# Tuning a minibinder against S-methyl-5-thioribose-1-phosphate isomerase

The target is S-methyl-5-thioribose-1-phosphate isomerase from a Rhodospirillaceae bacterium.

Target sequence: MKVFGKPMRTIWPTQDGEAVEIIDQTKLPFDLEIVCLETVDEAAKAIFDMLVRGAPLIGATAAYGMALAMKNDTSDASLDYAYKTLFKSRPTAVNLRWAIDDLKALLAPLPTDARNKAAWHRVSMNVVVQLAENTFVIS

Starting binder sequence: DEESSEYDERLKQFLIRKIQELQRQGMSVAAIVRRIVKMLESVESDYVFDKLIEYLIDWVEEEYILANQ

The predicted pose of the binder on its target:
């Protein structure tokens, strides 16, 4: 995405690994507002309220939402809540469904103390594949 | 710092060379990304992994901009 004539990412993790930041696309092109997502509920709200638009970015935000959930609570209950909450934010979005299914399949069989690191690693790979496949391959 | 910046630049150039090799083989952007992600699965350093992922995303986004001009 170009902002003020310069290429800029639309979603990225913070340097401390505690949050994910997005551009609020409801404010473009008039204002550049960066929104910080610290929880899965905030990620789901950003998707529902269309702060993020387009199939690849919706999928990426959902993948990061799963990782935020594991950062905060690695339990099975948290994993199930994250999956259902993200699904409800845009149930017809194929890229969202792919992202949350991919993360759940990885995380569910893992011991809870392995889930946070595994989620973050998988999200990084899922996001870049999602961007490339939905941008340069027939959806 | 300058030493950290030089190391990061070497990581970036390593990734660019791998991308160019795969481009010369005629691989699509999506295929290149899948190959590089597979390679990154074996990277043990979180710092190196994070930097290479960052540069790979940058490359994908730049390719998207170029494709839409």
């Amino acid at each position: 995405m170009k902002v003020f004539g310069k290429p800029m990412r639309t979603i990225w993790p913070t340097q401390d690994g505690e949050a994910v930041e997005i551009i609020d696309q409801t404010k473009l092109p008039f204002d550049l507002e960066i929104v910080c997502l610290e929880t899965v509920d905030e990620a789901a709200k950003a998707i529902f309220d269309m702060l993020v638009r387009g199939a690849p970015l919706i999928g990426a935000t959902a993948a990061y939402g799963m990782a935020l959930a594991m950062k905060n609570d690695t339990s099975d209950a948290s994993l199930d809540y994250a999956y259902k909450t993200l699904f409800k934010s845009r149930p017809t979005a194929v890229n969202l469904r792919w992202a949350i299914d991919d993360l759940k399949a990885l995380l569910a069989p893992l011991p809870t103390d392995a889930r946070n690191k595994a989620a973050w690693h998988r999200v990084s790979m899922n996001v870049v594949v999602q961007l490339a496949e939905n941008t340069f391959v027939i959806s | 710092d300058e030493e950290s910046s030089e190391y990061d630049e070497r990581l970036k150039q390593f990734l660019i060379r791998k991308i160019q090799e795969l481009q010369r083989q005629g691989m699509s952007v999506a295929a290149i990304v899948r190959r590089i992600v597979k390679m990154l699965e074996s990277v043990e350093s979180d710092y190196v992994f994070d930097k290479l992922i960052e540069y790979l995303i940058d490359w994908v986004e730049e390719e998207y901009i170029l494709a839409n001009q």

Every structure and every effect on binding described here is a computer prediction, not a measurement.

## Trial 1

Problem: The starting binder has no reliable placement on the target, so its contacts are unknown. What do R34T in helix 2 and E61D in helix 3 do?

Solution: The pair comes out level in the prediction. Shortening these two polar side chains leaves the placement uncertain, and neither substitution is kept.

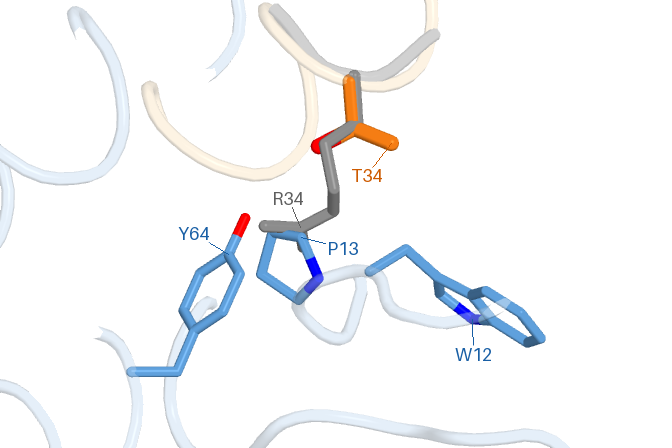
R34T near target Trp12, Pro13 and Tyr64, with the old binder overlaid on the new pose (old side chain gray, new orange, target residues blue). The close-ups each come from a single predicted structure, whose polar contacts are dashed; the text goes by what most predictions agree on, which may be fewer bonds.

## Trial 2

Problem: Binder Ala67, near the end of helix 3, has no established partner. How does the bulkier A67V fare?

Solution: The prediction is about even. Val67 rests against target Phe136, a reasonable hydrophobic pairing, but this brings no clear gain and alanine stays.

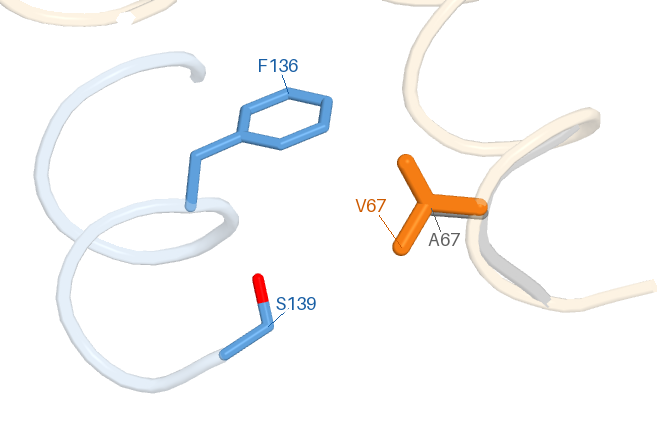
A67V with target Phe136 and Ser139.

## Trial 3

Problem: V37I adds a carbon to binder Val37 in helix 2, whose contacts are also unsettled. Does it matter?

Solution: It comes out behind in the prediction and is dropped. The binder still lacks a dependable pose, so no contact explains the loss.

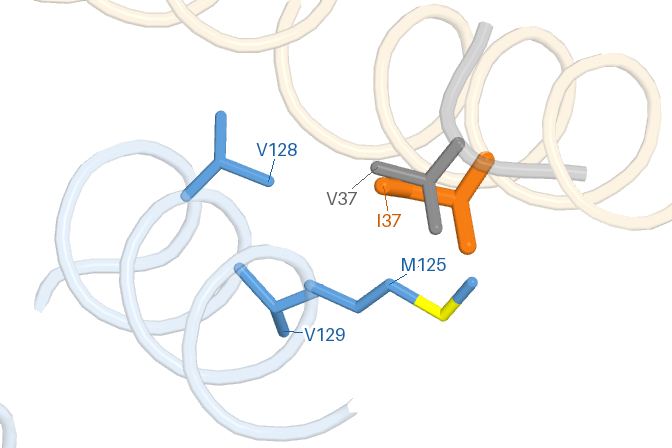
V37I with target Met125, Val128 and Val129.

## Trial 4

Problem: E41A removes a charge from helix 2, and V60H puts a polar ring in helix 3. Neither original residue has a known partner. What follows?

Solution: The prediction puts this variant behind, and it is discarded. Its placement remains doubtful, and the two effects cannot be separated.

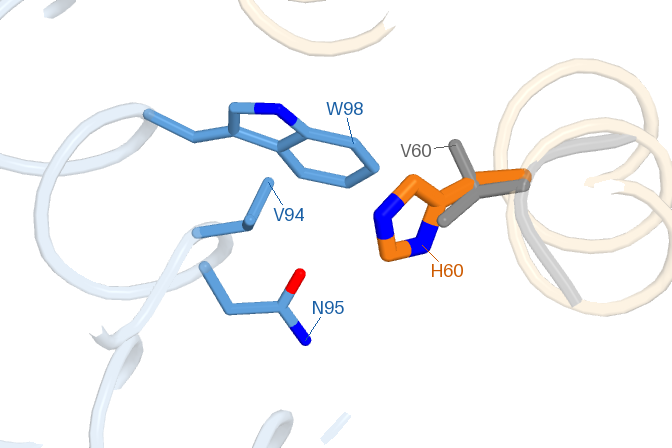
V60H near target Val94, Asn95 and Trp98, with the old binder overlaid on the new pose.

## Trial 5

Problem: Binder Arg34 in helix 2 still has no assigned contact. What happens with the aromatic R34Y?

Solution: It comes out level in the prediction. Tyrosine does not settle the binder onto the target, so Arg34 stays.

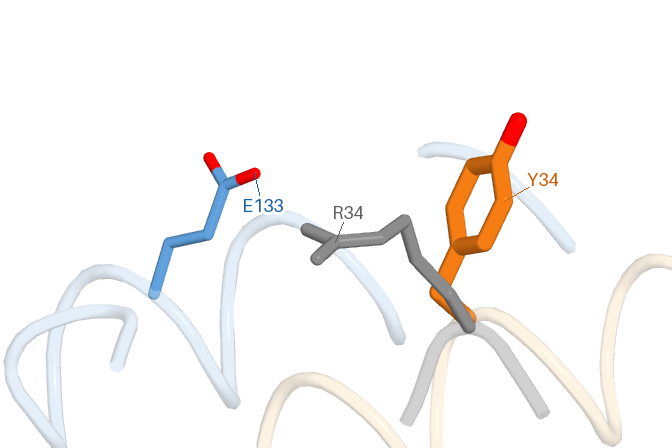
R34Y with target Glu133.

## Trial 6

Problem: Y64A strips the ring from binder Tyr64 in helix 3, another residue without a defined partner. What is the effect?

Solution: The variant comes out far ahead in the prediction and becomes the best design so far. The binder now has a defined pose, with Ala64 against target Phe136. Tyrosine was probably too bulky here, whereas a methyl group lets the helix approach closely.

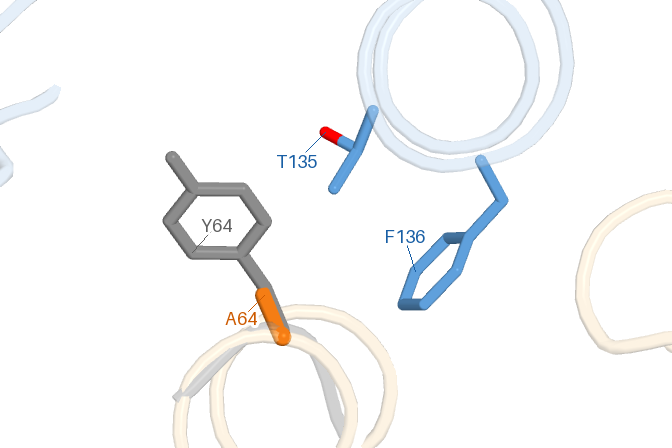
Y64A with target Thr135 and Phe136, with the old binder overlaid on the new pose.

## Trial 7

Problem: In helix 3, binder Glu54 makes no lasting contact, while Glu63 lies against target Phe136. How do E54Q and E63H fare together?

Solution: They come out far behind in the prediction and are rejected. Gln54 hydrogen-bonds to target Arg9, but His63 only grazes Thr135. Binder Glu44 and Asp46 lose their hydrogen bonds to target Lys117 and His121, and Glu61 loses its salt bridge to Arg9. Such scattered losses suggest that the whole binder shifts.

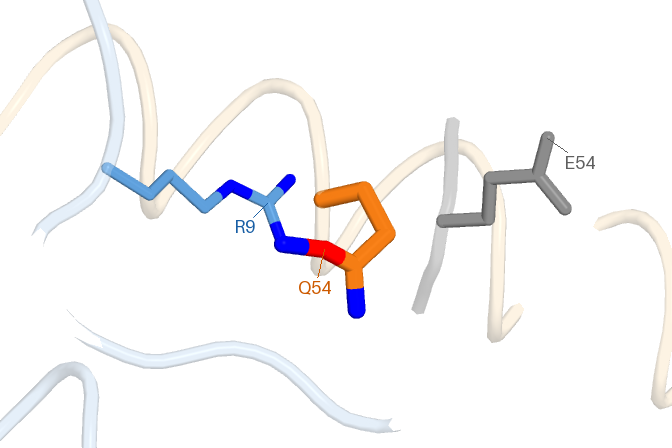
E54Q, made alongside E63H, with target Arg9.

## Trial 8

Problem: What does E54Q do alone, removing the charge from binder Glu54, which has no regular partner?

Solution: The prediction comes out level, and the substitution is not kept. Gln54 just brushes target Arg9. The previous loss therefore probably came from E63H, alone or in combination, perhaps because histidine fits poorly beside Phe136.

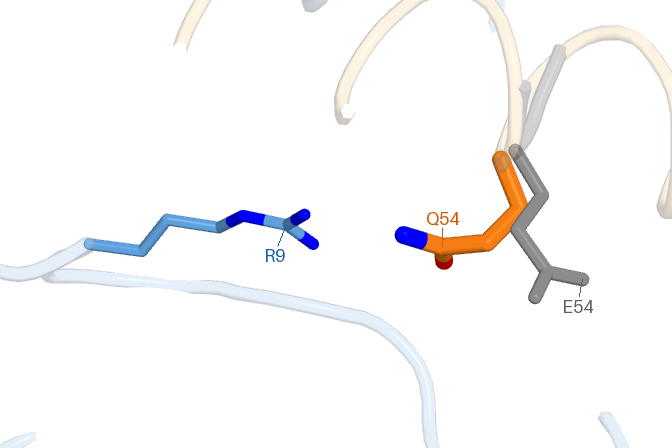
E54Q with target Arg9.

## Trial 9

Problem: Binder Asp58 and Glu61 in helix 3 both form salt bridges with target Arg9, and Glu61 also packs against it. What do D58F and E61D do?

Solution: This pair comes out behind in the prediction and is dropped. Phe58 finds no stable partner, Asp61 only skims Arg9 and Leu131, and binder Ala64 loses target Phe136. Both salt bridges disappear, plausibly because phenylalanine has no charge and aspartate has less reach than glutamate. Either substitution could be responsible.

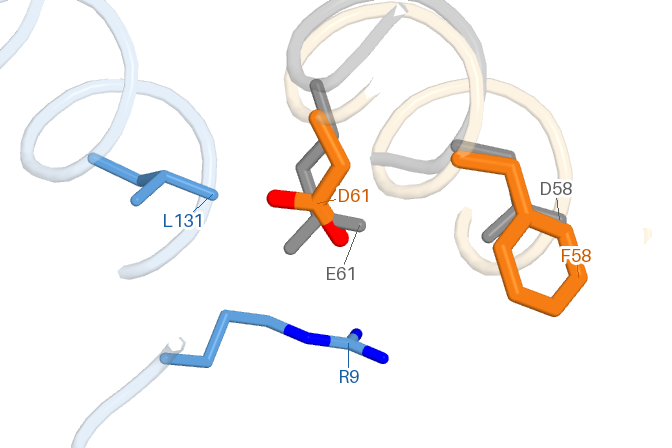
E61D and D58F with target Arg9 and Leu131.

## Trial 10

Problem: In helix 3, binder Ile57 touches target Arg9 and Val128, and Val60 touches Leu131 and Ala132. How do I57T and V60I change things?

Solution: Ahead in the prediction, this variant becomes the best design so far. Thr57 keeps Arg9 but gives up Val128, while Ile60 has the same partners as valine. Isoleucine may fill the hydrophobic surface better, and threonine may suit the polar surroundings of Arg9, but neither is tested alone.

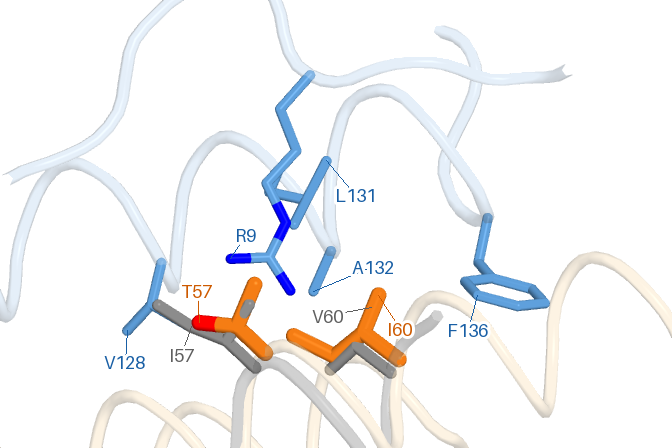
V60I and I57T with target Arg9, Val128, Leu131, Ala132 and Phe136.

## Trial 11

Problem: Binder Tyr7 in helix 1 has no lasting target contact, and Asp50 in helix 3 hydrogen-bonds to target Trp120. What comes of Y7R with D50N?

Solution: The pair comes out ahead in the prediction, and both are carried forward. Arg7 makes no regular contact either, and Asn50 keeps the bond to Trp120. Both substitutions make the binder less negative, but the contacts do not explain the gain.

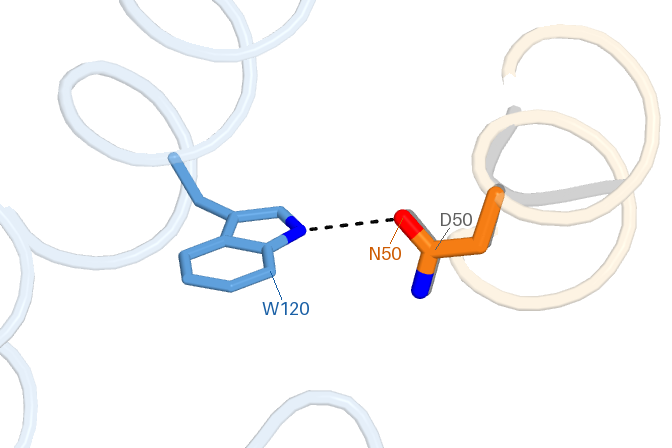
D50N with target Trp120.

## Trial 12

Problem: Binder Asp46 in helix 3 forms a salt bridge with target Lys117 and a hydrogen bond with His121. How does D46S fare?

Solution: It comes out about even in the prediction, and Asp46 stays. Ser46 loses both bonds and merely brushes His121. They apparently contribute little, perhaps because water competes for them at this end of the interface.

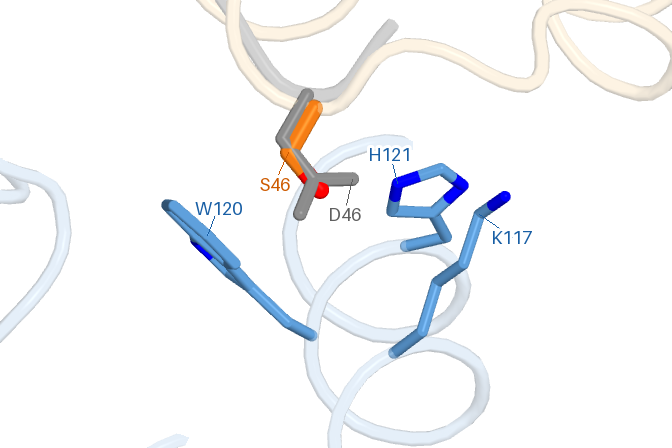
D46S with target Lys117, Trp120 and His121.

## Trial 13

Problem: Neither binder Lys12 in helix 1 nor Glu54 in helix 3 touches the target consistently. What do K12Y and E54Q do together?

Solution: The prediction puts them ahead, and both join the best design so far. Tyr12 has no regular target partner, while Gln54 lies against target Gln15. Binder Ala30, Ile60 and Glu61 gain contacts with target Ala132, Thr135 and Met8, respectively, suggesting a closer fit. E54Q alone was neutral in an earlier design, so the gain may reflect Tyr12, the pairing or the substitutions adopted since.

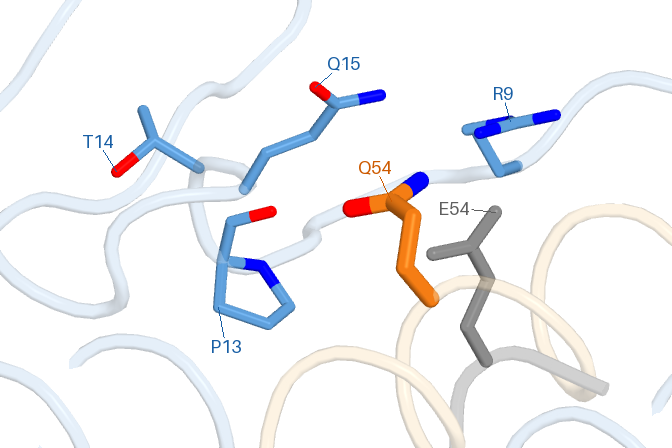
E54Q with target Arg9, Pro13, Thr14 and Gln15.

## Trial 14

Problem: In helix 3, binder Asn50 hydrogen-bonds to target Trp120, and Ile60 packs against Leu131, Ala132 and Thr135. What happens when N50D and I60V restore the starting residues?

Solution: The variant comes out far behind in the prediction and is rejected. Asp50 has no stable partner, and Val60 misses Thr135. Binder Glu61 loses target Met8 and its bond to the Arg9 backbone, and Ala64 loses Pro7. New packing of binder Ala30, Ile53 and Glu61 against target Glu133, Met125 and Arg9 does not compensate. Aspartate did bond to Trp120 in earlier designs, so a shifted pose is a likelier explanation than an inability to bond.

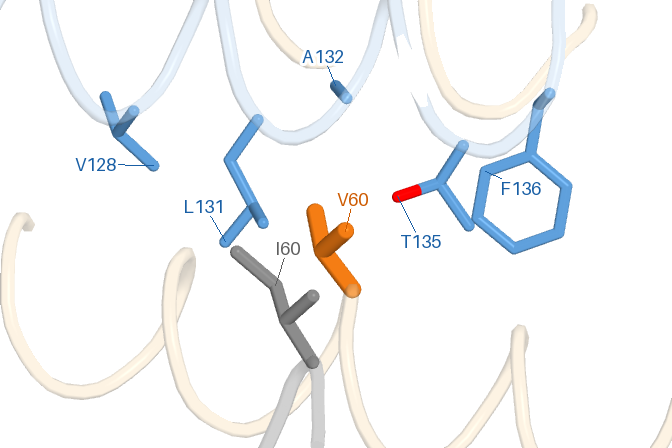
I60V, made alongside N50D, with target Val128, Leu131, Ala132, Thr135 and Phe136.

## Trial 15

Problem: Binder Asn50 bonds to target Trp120, and Ile53, a turn further along helix 3, sits against Pro13 and Ser124. How do N50L and I53V fare?

Solution: They come out far behind in the prediction and are discarded. Leu50, whose side chain cannot hydrogen-bond, has no lasting contact, and the shorter Val53 keeps only Ser124. Binder Glu61 again packs against target Arg9 while losing Met8 and the backbone bond, and Ala64 loses Pro7. Either substitution might unseat the helix.

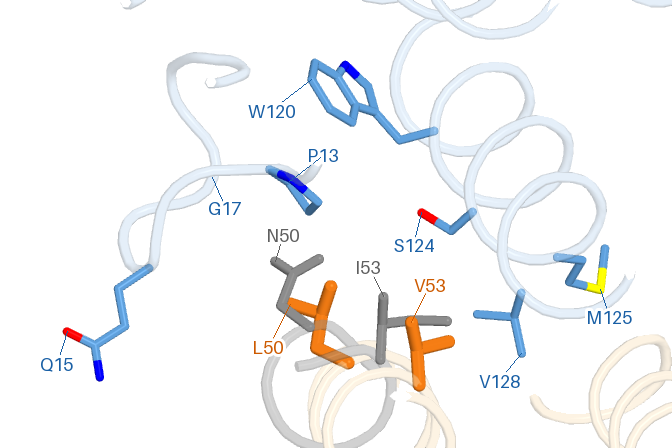
I53V and N50L with target Pro13, Gln15, Trp120 and Ser124.

## Trial 16

Problem: Binder Val33 in helix 2 packs against target Val128, Val129 and Ala132, while Ile60 in helix 3 meets Leu131, Ala132 and Thr135. What do V33L and I60V do?

Solution: The prediction leaves this variant far behind, and it is not kept. The binder no longer has a reliable placement. Because earlier designs docked with Val60, crowding by Leu33 is a reasonable suspicion, though it is not tested alone.

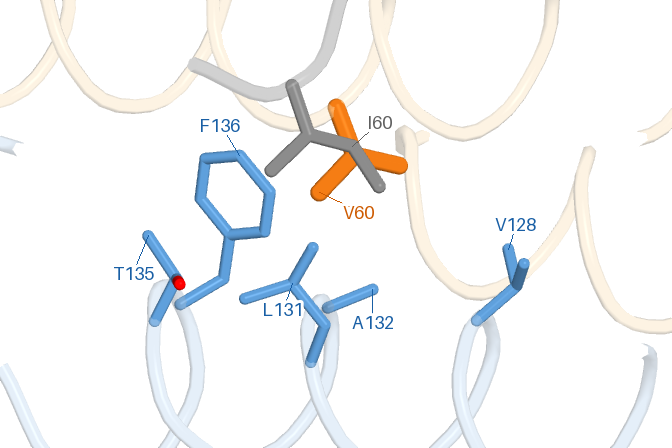
I60V, made alongside V33L, with target Val128, Leu131, Ala132, Thr135 and Phe136.

## The final design

The overall best comes from trial 13 and carries Y7R, K12Y, D50N, E54Q, I57T, V60I and Y64A. It comes out far ahead of the start in the prediction, with a confidently modelled interface.

Final binder sequence: DEESSERDERLYQFLIRKIQELQRQGMSVAAIVRRIVKMLESVESDYVFNKLIQYLTDWIEEEAILANQ

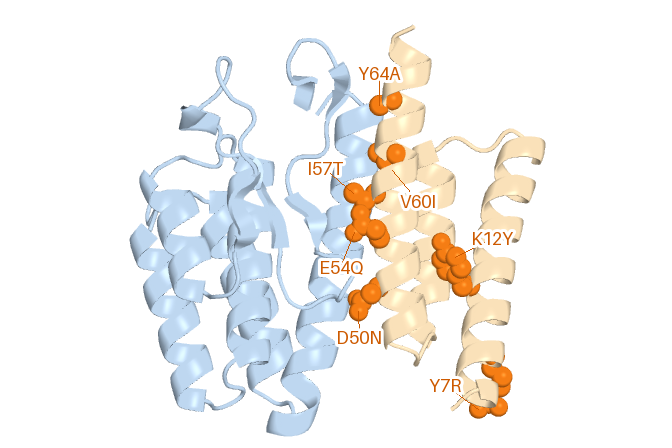
The final complex, with the target pale blue, the binder pale orange and side chains that differ from the start as orange spheres.

## What this target wants from a binder

The predictions favor binder helices 2 and 3 lying against the target's helical surface from Lys117 to Phe136. Binder Val29, Val33, Val37, Phe49, Ile53 and Ile60 supply hydrophobic packing, and Glu63 also lies against target Phe136. The clearest preference is for a small side chain at binder position 64, where alanine meets target Pro7 and Phe136.

Around target Arg9, the predictions favor acidic binder residues at 58 and 61, with glutamate's reach at 61 and threonine nearby at 57. They also favor binder Asn50 bonding to target Trp120 and Gln54 beside Gln15, although this evidence comes from paired substitutions. Binder Arg34 and Glu44 add salt bridges to target Glu133 and Lys117, while the one from Asp46 appears dispensable.

The predictions argue against tyrosine at binder position 64 and, less firmly, isoleucine at 37, histidine at 63 and leucine at 33. They also disfavor losing both salt bridges to target Arg9, and shortening binder Ile53 or Ile60 while replacing Asn50.